The starting design is a 73-residue helical minibinder directed against the addiction module toxin RelE from unclassified Candidatus Peregrinibacteria. It lies with its fourth helix across a loop and a helix of the target. All structures and outcomes described here are computational predictions, not laboratory measurements.

Target sequence: MYKIVITEHFKKQLKKLVKKDRFLKERVINTLNCFDKNQSIAIGRAIFKIRIQGLGKGKSGGYRLYIFLLEAEGILAPICIYSKNDIESISFDELADHFRLIKAELASLL

Starting design: QEPITNDQLLAFLRRVAKHPDRARKNLGKTDADVAQMKRWLALFEAGEPGKLSERDRIVAELHYTMYMRYLAQ

Predicted structure:
């Protein structure tokens, strides 16, 4: 079981989405708690991509959640989240920007 | 996960530059992605991989990892 660390950077992103999906925070936390490295898609730099179900079937495209695993520390930290209804996908450049920001914040907390 | 070496990135960047149409078609890379990777290749060919910023290194390694996953299919 990993310790989940939520940065202020990620909280700001999540807050925007919770305005439209009031229970999204619960689904994000449950997803992180159930995270299994061996059943997840690794995309490099200890980053994993995870789907989160949206509001009921047929009306939402769901969400993409990117997470960072500090294996040696036993820490799991979300990097960024976006709605498939708002954005088809984010670029690796944008993901790298988010990643650098949460790494800096994690370094200050640890 | 083993660190990605400069030699691994160089070989990958050379492959993209040699077959940019395959990178677009098979790996879903945009024209901007290909152009960026060609600029990175120029740094490696000049013997200056250390001039690759931390941000660009992260992006290059993400591209490399997706390429390796494509090859493993």
């Amino acid at each position: 079981m990993y310790k989940i660390v939520i940065t202020e950077h990620f909280k700001k992103q999540l807050k925007k989405l919770v305005k439209k999906d009031r229970f999204l925070k619960e689904r994000v936390i449950n997803t992180l708690n159930c995270f299994d490295k061996n059943q997840s898609i690794a995309i490099g730099r200890a980053i994993f991509k995870i789907r989160i179900q949206g509001l009921g079937k047929g009306k939402s495209g769901g969400y993409r959640l990117y997470i960072f695993l500090l294996e040696a520390e036993g820490i799991l930290a979300p990097i960024c989240i976006y709605s498939k209804n708002d954005i088809e996908s984010i670029s690796f450049d944008e993901l790298a920007d988010h990643f650098r920001l949460i790494k800096a914040e994690l370094a200050s907390l640890l | 996960q083993e660190p990605i070496t400069n030699d691994q990135l160089l070989a990958f960047l050379r492959r993209v530059a040699k077959h940019p149409d395959r990178a677009r078609k098979n790996l879903g890379k945009t024209d901007a992605d290909v152009a960026q990777m060609k600029r990175w290749l120029a740094l490696f060919e000049a013997g200056e991989p250390g001039k690759l910023s931390e941000r660009d290194r992260i992006v290059a390694e993400l591209h490399y990892t997706m390429y390796m996953r494509y090859l493993a299919q």

The binder's Leu62, Thr65 and Met66 meet the target loop around Ile43 and Gly44, while its Val59, Leu62, His63 and Met66 gather around the target's Phe92. Binder Ile58 rests against the target's Arg45, Ala96, Phe99 and Arg100. Salt bridges join binder Glu54 to target Arg100 and Lys103, binder Arg55 to target Asp93 and Asp97, and binder Glu61 to target Arg45. Each round alters the best design so far, called the incumbent.

## Round 1: L62I

The binder's Leu62, which touches the target's Ile43, Gly44 and Phe92, becomes isoleucine. The variant is predicted to bind less strongly than the incumbent and is set aside. It cannot be placed reliably on the target. Isoleucine matches leucine in size but branches closer to the backbone, so this site probably depends on shape as well as hydrophobicity.

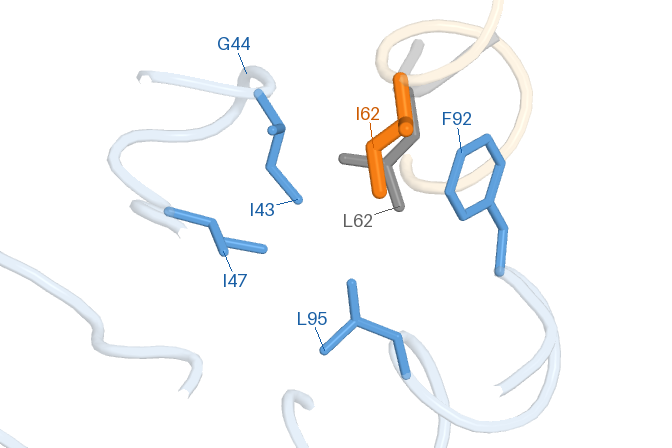
L62I is shown with the old side chain in gray, the new one in orange, and target residues, including Ile43, Gly44 and Phe92, in blue. These views use one predicted model apiece and draw its polar contacts as dashes; the text counts only contacts that most of the models share.

## Round 2: A32K and W40F

Both changes fall in the binder's third helix, where neither Ala32 nor Trp40 has a lasting contact with the target. Together they are predicted to enhance affinity, and the variant becomes the incumbent. The new residues also stay clear of the target, but binder Gln36, between them, gains a hydrogen bond to the target's Asp93. A subtle repositioning of the helix may be responsible, though neither change can be credited separately.

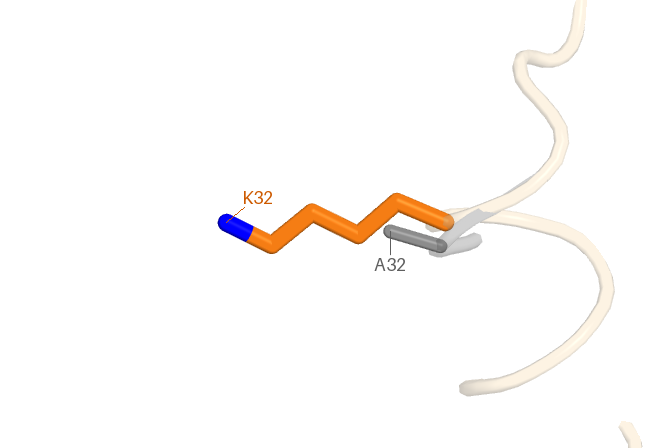
A32K is shown with no target residue near enough to draw.

## Round 3: V59A and E61P

Two changes are made in the fourth helix, where Val59 lies against the target's Phe92 and Asp93 and Glu61 pairs with its Arg45. The modelled interaction loses a great deal of strength, and both are dropped. No dependable binding arrangement emerges. Alanine offers less nonpolar surface, while proline removes a charge and tends to disrupt helices, so either could be at fault.

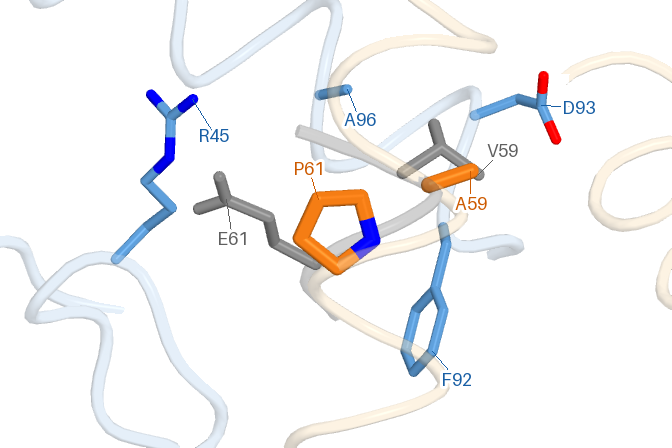
V59A and E61P are overlaid on the earlier design's pose, near target Arg45, Phe92 and Asp93.

## Round 4: R57L and E61D

The binder's Arg57 only grazes the target's Arg45, whereas Glu61 forms a salt bridge with it. With both replaced, predicted binding falls sharply, and the incumbent stands. The variant's position on the target is uncertain. Aspartate keeps the negative charge but is shorter and less suited to a helix, which may cost the bridge. The leucine could also contribute.

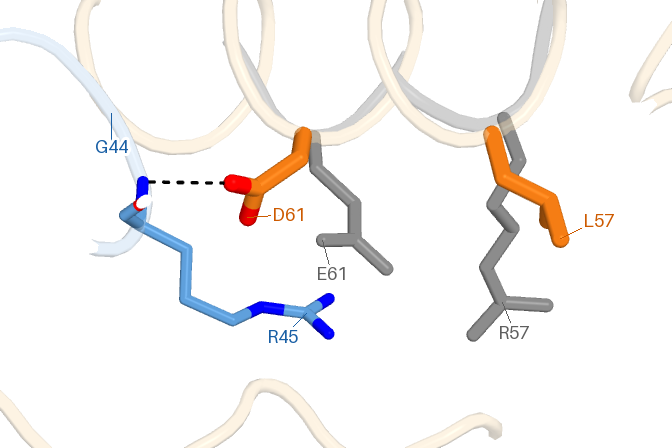
R57L and E61D are shown beside target Gly44 and Arg45.

## Round 5: Q36R

Arginine replaces the binder's Gln36, the hydrogen-bond partner of target Asp93. The predicted outcome is a steep decline in binding, and the change is discarded. The new contacts look favorable and do not readily explain this: Arg36 lies against Asp93 and forms a salt bridge, and binder Asp56 no longer sits near that like charge. Binder Ile58 does lose touch with target Arg100, so the longer side chain may shift the main binding helix.

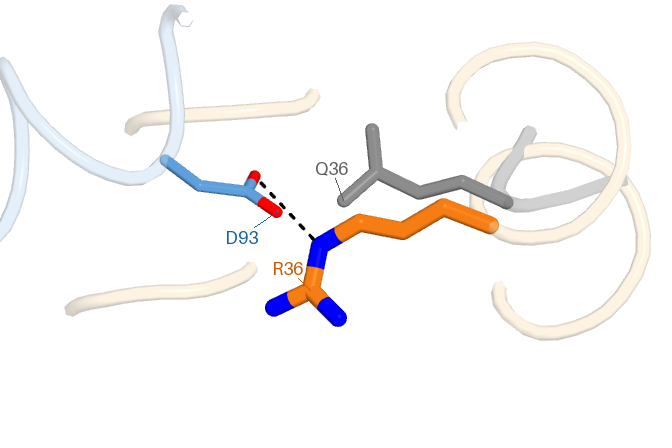
Q36R is shown beside target Asp93.

## Round 6: L62F

Phenylalanine is tried at the binder's Leu62, between the target's Ile43, Gly44 and Phe92. The variant is expected to bind far less strongly than the incumbent and is not kept. It has no well-defined placement. Taken with L62I, this suggests a closely fitted space that accepts neither different branching nor a bulky ring.

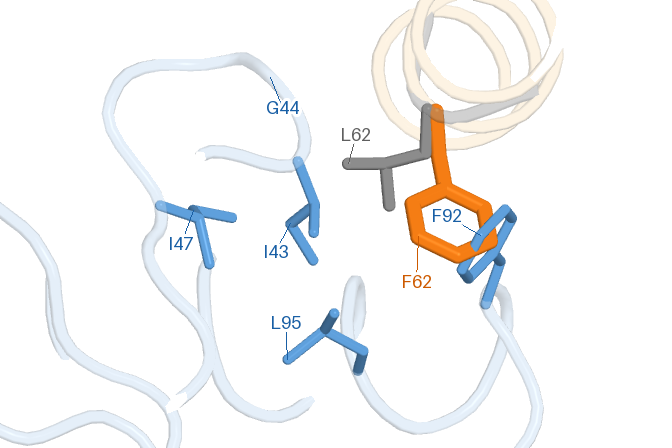
L62F is overlaid on the earlier design's pose, near target Ile43, Gly44 and Phe92.

## Round 7: Q1Y

Gln1, in the loop that begins the binder, has no persistent target contact. Changing it to tyrosine is predicted to reduce affinity, so glutamine stays. Tyr1 does reach the target's Arg45, but this added contact does not explain the decline. The ring might interfere with the pairing between Arg45 and binder Glu61, although no loss of that bridge is seen.

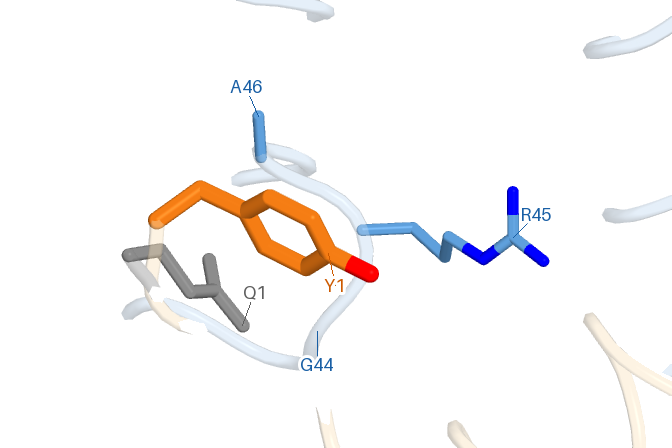
Q1Y is shown beside target Gly44, Arg45 and Ala46.

## Round 8: V59L

The binder's Val59, in contact with target Phe92 and Asp93, is lengthened to leucine. The computed interaction is much weaker than the incumbent's, and valine is retained. The complex cannot be modelled with confidence. Leucine may be too long for the gap between the helices. Since the earlier variant containing alanine also fared badly, valine may be about the right size, though that test included a proline.

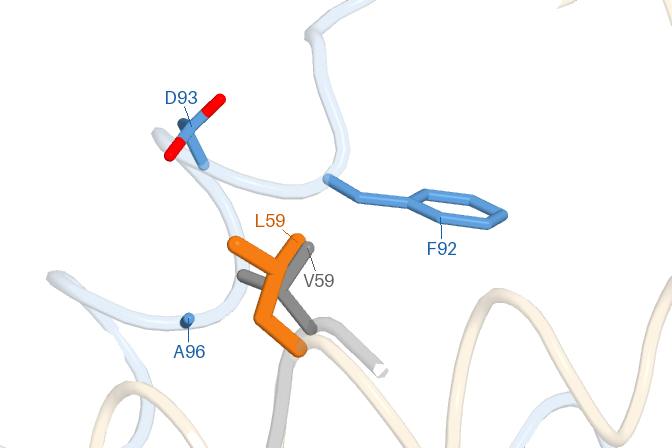
V59L is shown beside target Phe92, Asp93 and Ala96.

## Round 9: M66N

Met66, toward the end of the binder's fourth helix, touches the target's Ile43 and Phe92. With asparagine in its place, predicted binding goes up, and this variant becomes the incumbent. Asn66 keeps the contact with Phe92 but gives up Ile43, and binder Asp56 is no longer close to target Asp93. A shorter, polar side chain may let the helix settle better at this edge. Reduced repulsion could help, but the same relief accompanied the decline with Q36R.

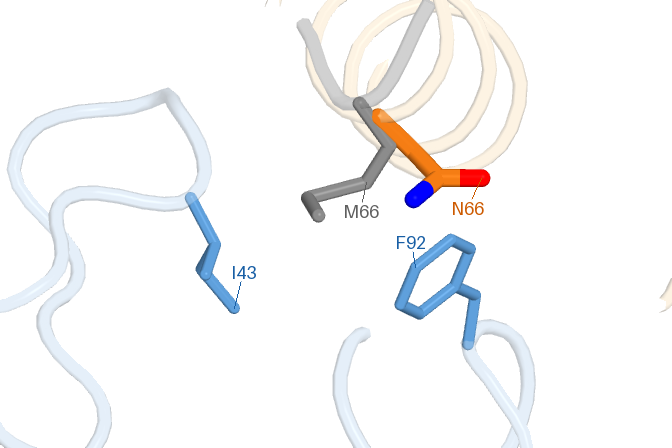
M66N is shown beside target Ile43 and Phe92.

## Round 10: I58W and H63M

The binder's Ile58 rests against target Ala96, Phe99 and Arg100, and its His63 against Phe92. Changing both brings a predicted decline in binding, and neither is carried forward.

Met63 still touches Phe92, while Trp58 keeps Ala96 and Phe99 and reaches target Arg45 and Ile47 in place of Arg100. Binder Leu27 now meets target Phe92, binder Thr30 meets target Ser89 and Ser91, and binder Arg57 moves away from target Arg45. However, binder Glu54 loses its salt bridges to Arg100 and Lys103. The binder appears to shift, perhaps to accommodate the large ring, at a cost the new contacts do not repay. The two changes cannot be separated.

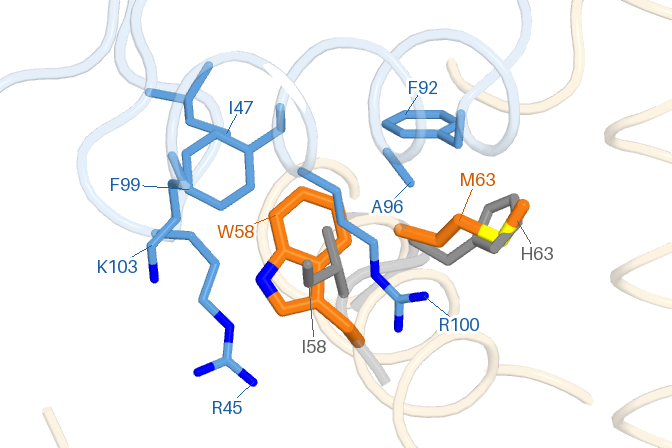
I58W and H63M are shown among target residues including Arg45, Ile47, Phe92, Phe99 and Arg100.

## Round 11: I58E

Glutamate replaces the binder's Ile58, which touches target Ala96, Phe99 and Arg100. The variant is predicted to bind much less strongly, and the incumbent is unchanged. No reliable complex is obtained. Despite the target arginines nearby, a charge is probably costly to bury against Ala96 and Phe99, which seem better served by a nonpolar side chain of moderate size.

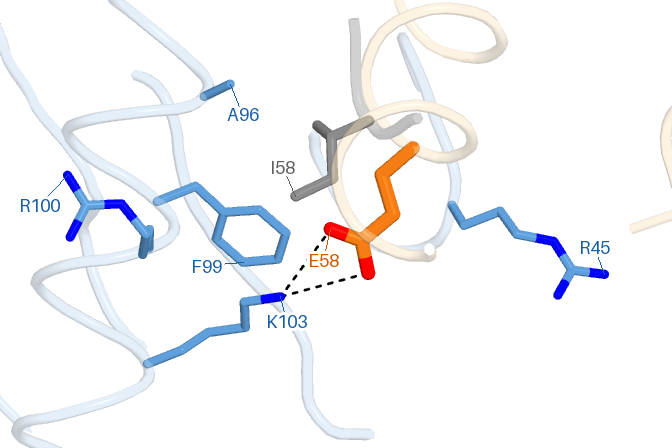
I58E is shown near target Arg45, Ala96, Phe99 and Arg100.

## Round 12: I58R and L62F

Here the binder's Ile58, against target Ala96, Phe99 and Arg100, changes along with Leu62, against Ile43 and Phe92. The pair is predicted to reduce affinity greatly and is dropped. How the variant would sit is unresolved. Arginine would bring positive charge near the target's own arginines, but L62F was already very damaging alone, so little can be concluded about Arg58.

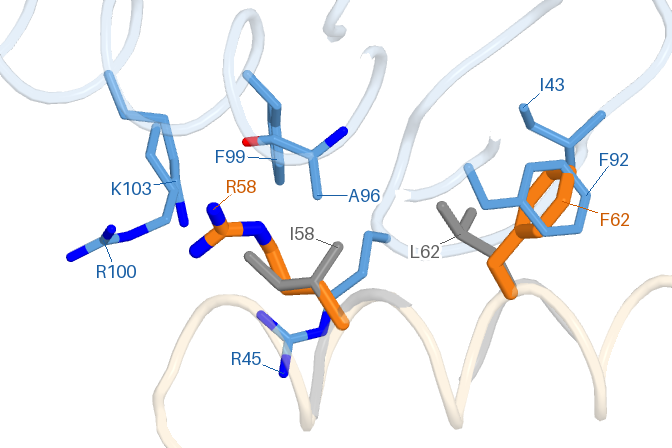
I58R and L62F are overlaid on the earlier design's pose, near target Ile43, Arg45, Phe92, Phe99 and Arg100.

## Round 13: R55F

Phenylalanine replaces the binder's Arg55, which forms salt bridges with target Asp93 and Asp97, hydrogen-bonds to the Asp93 backbone and lies against Asp93 and Arg100. The modelled interaction weakens severely, so arginine remains. The variant finds no convincing position. A phenyl ring supplies neither positive charge nor hydrogen-bond donors, which this acidic patch probably requires.

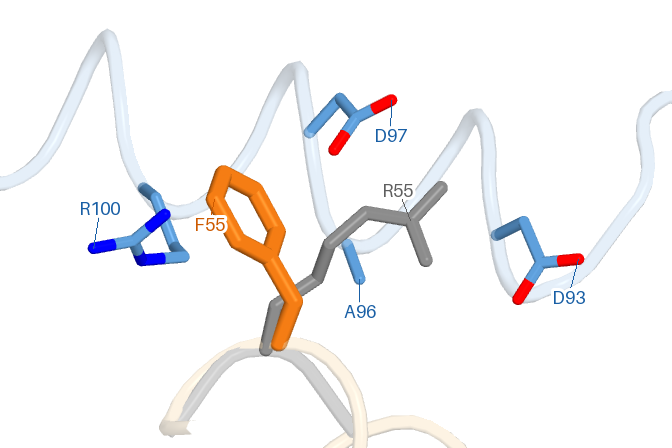
R55F is overlaid on the earlier design's pose, near target Asp93, Asp97 and Arg100.

## Round 14: R55Y and V59L

The binder's Arg55, paired with target Asp93 and Asp97, is changed together with Val59, which touches Phe92 and Asp93. Predicted binding drops a long way, and both changes are discarded. The placement is again uncertain. Tyrosine can donate a hydrogen bond but, like phenylalanine, lacks arginine's charge. V59L alone caused a large decline, however, so the tyrosine's share is unknown.

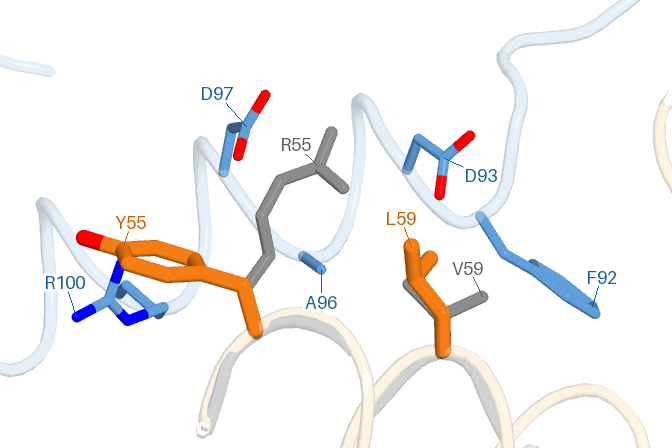
R55Y and V59L are overlaid on the earlier design's pose, near target Phe92, Asp93 and Asp97.

## Round 15: R15E

Arg15, in the binder's first helix, makes no sustained contact with the target and is changed to glutamate. The predicted outcome is an improvement in binding, and the variant becomes the incumbent. Glu15 does not engage the target either, so contacts offer no explanation. The charge reversal may act on the binder's own fold or on long-range electrostatics.

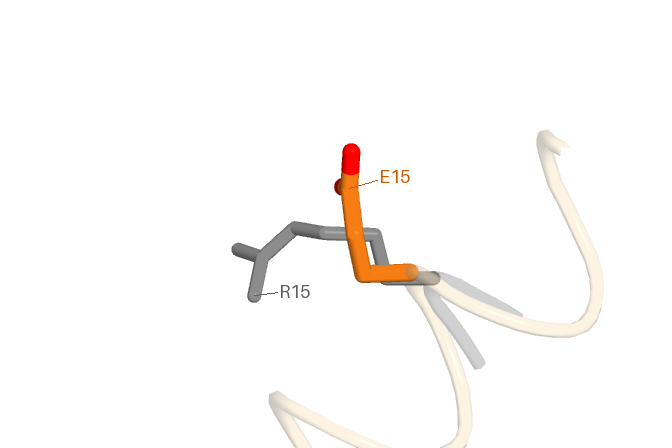
R15E is shown with no target residue within drawing distance.

## Round 16: E54R

The charge is reversed at the binder's Glu54, which forms salt bridges with target Arg100 and Lys103. The variant is expected to bind far less strongly than the incumbent and is not adopted. It yields no trustworthy model of the complex. Arginine probably turns attraction into repulsion, consistent with the decline in round 10, where these bridges were lost.

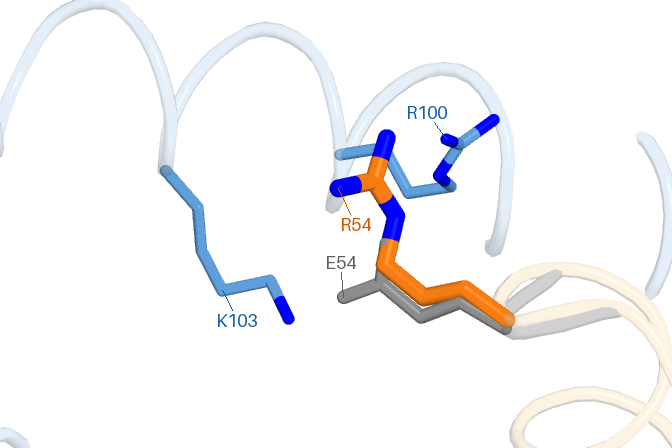
E54R is overlaid on the earlier design's pose, near target Arg100 and Lys103.

## The final design and its target

The best design overall carries R15E, A32K, W40F and M66N. It is predicted to bind far better than the starting design, and its interface is modelled with confidence.

Final design: QEPITNDQLLAFLREVAKHPDRARKNLGKTDKDVAQMKRFLALFEAGEPGKLSERDRIVAELHYTNYMRYLAQ

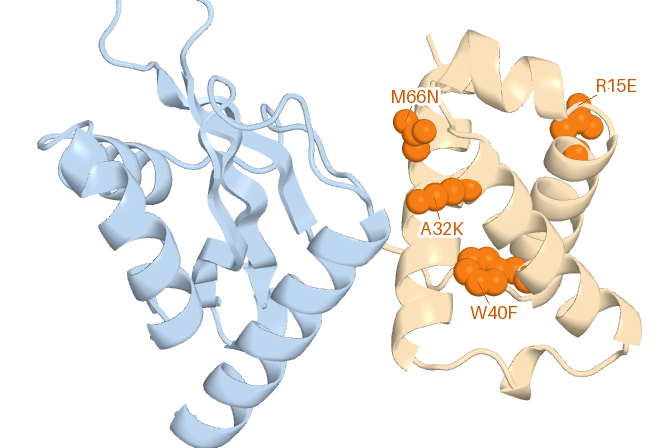
The final complex is shown with the target in pale blue, the binder in pale orange, and side chains that differ from the start as orange spheres.

Against this target, the predictions favor a helix with a closely fitted nonpolar center: leucine at binder position 62 against the target's Ile43, Gly44 and Phe92, valine at 59 beside Phe92 and Asp93, and isoleucine at 58 against Ala96, Phe99 and Arg100. Around this center they favor complementary charges, with binder Glu54 facing Arg100 and Lys103, Arg55 facing Asp93 and Asp97, and Glu61 facing Arg45, although position 61 was never changed alone. At the edges, they prefer neutral, polar glutamine to arginine at 36, and asparagine to methionine at 66. Binder His63 and Thr65 complete the contact with Phe92 and the target loop, but their individual importance is untested.

The predictions argue against enlarging or reshaping the central side chains, placing charge among them, or removing the flanking salt bridges. Added contacts are no guarantee of better predicted binding, and the gains here come instead from the edge of the interface and from positions outside it.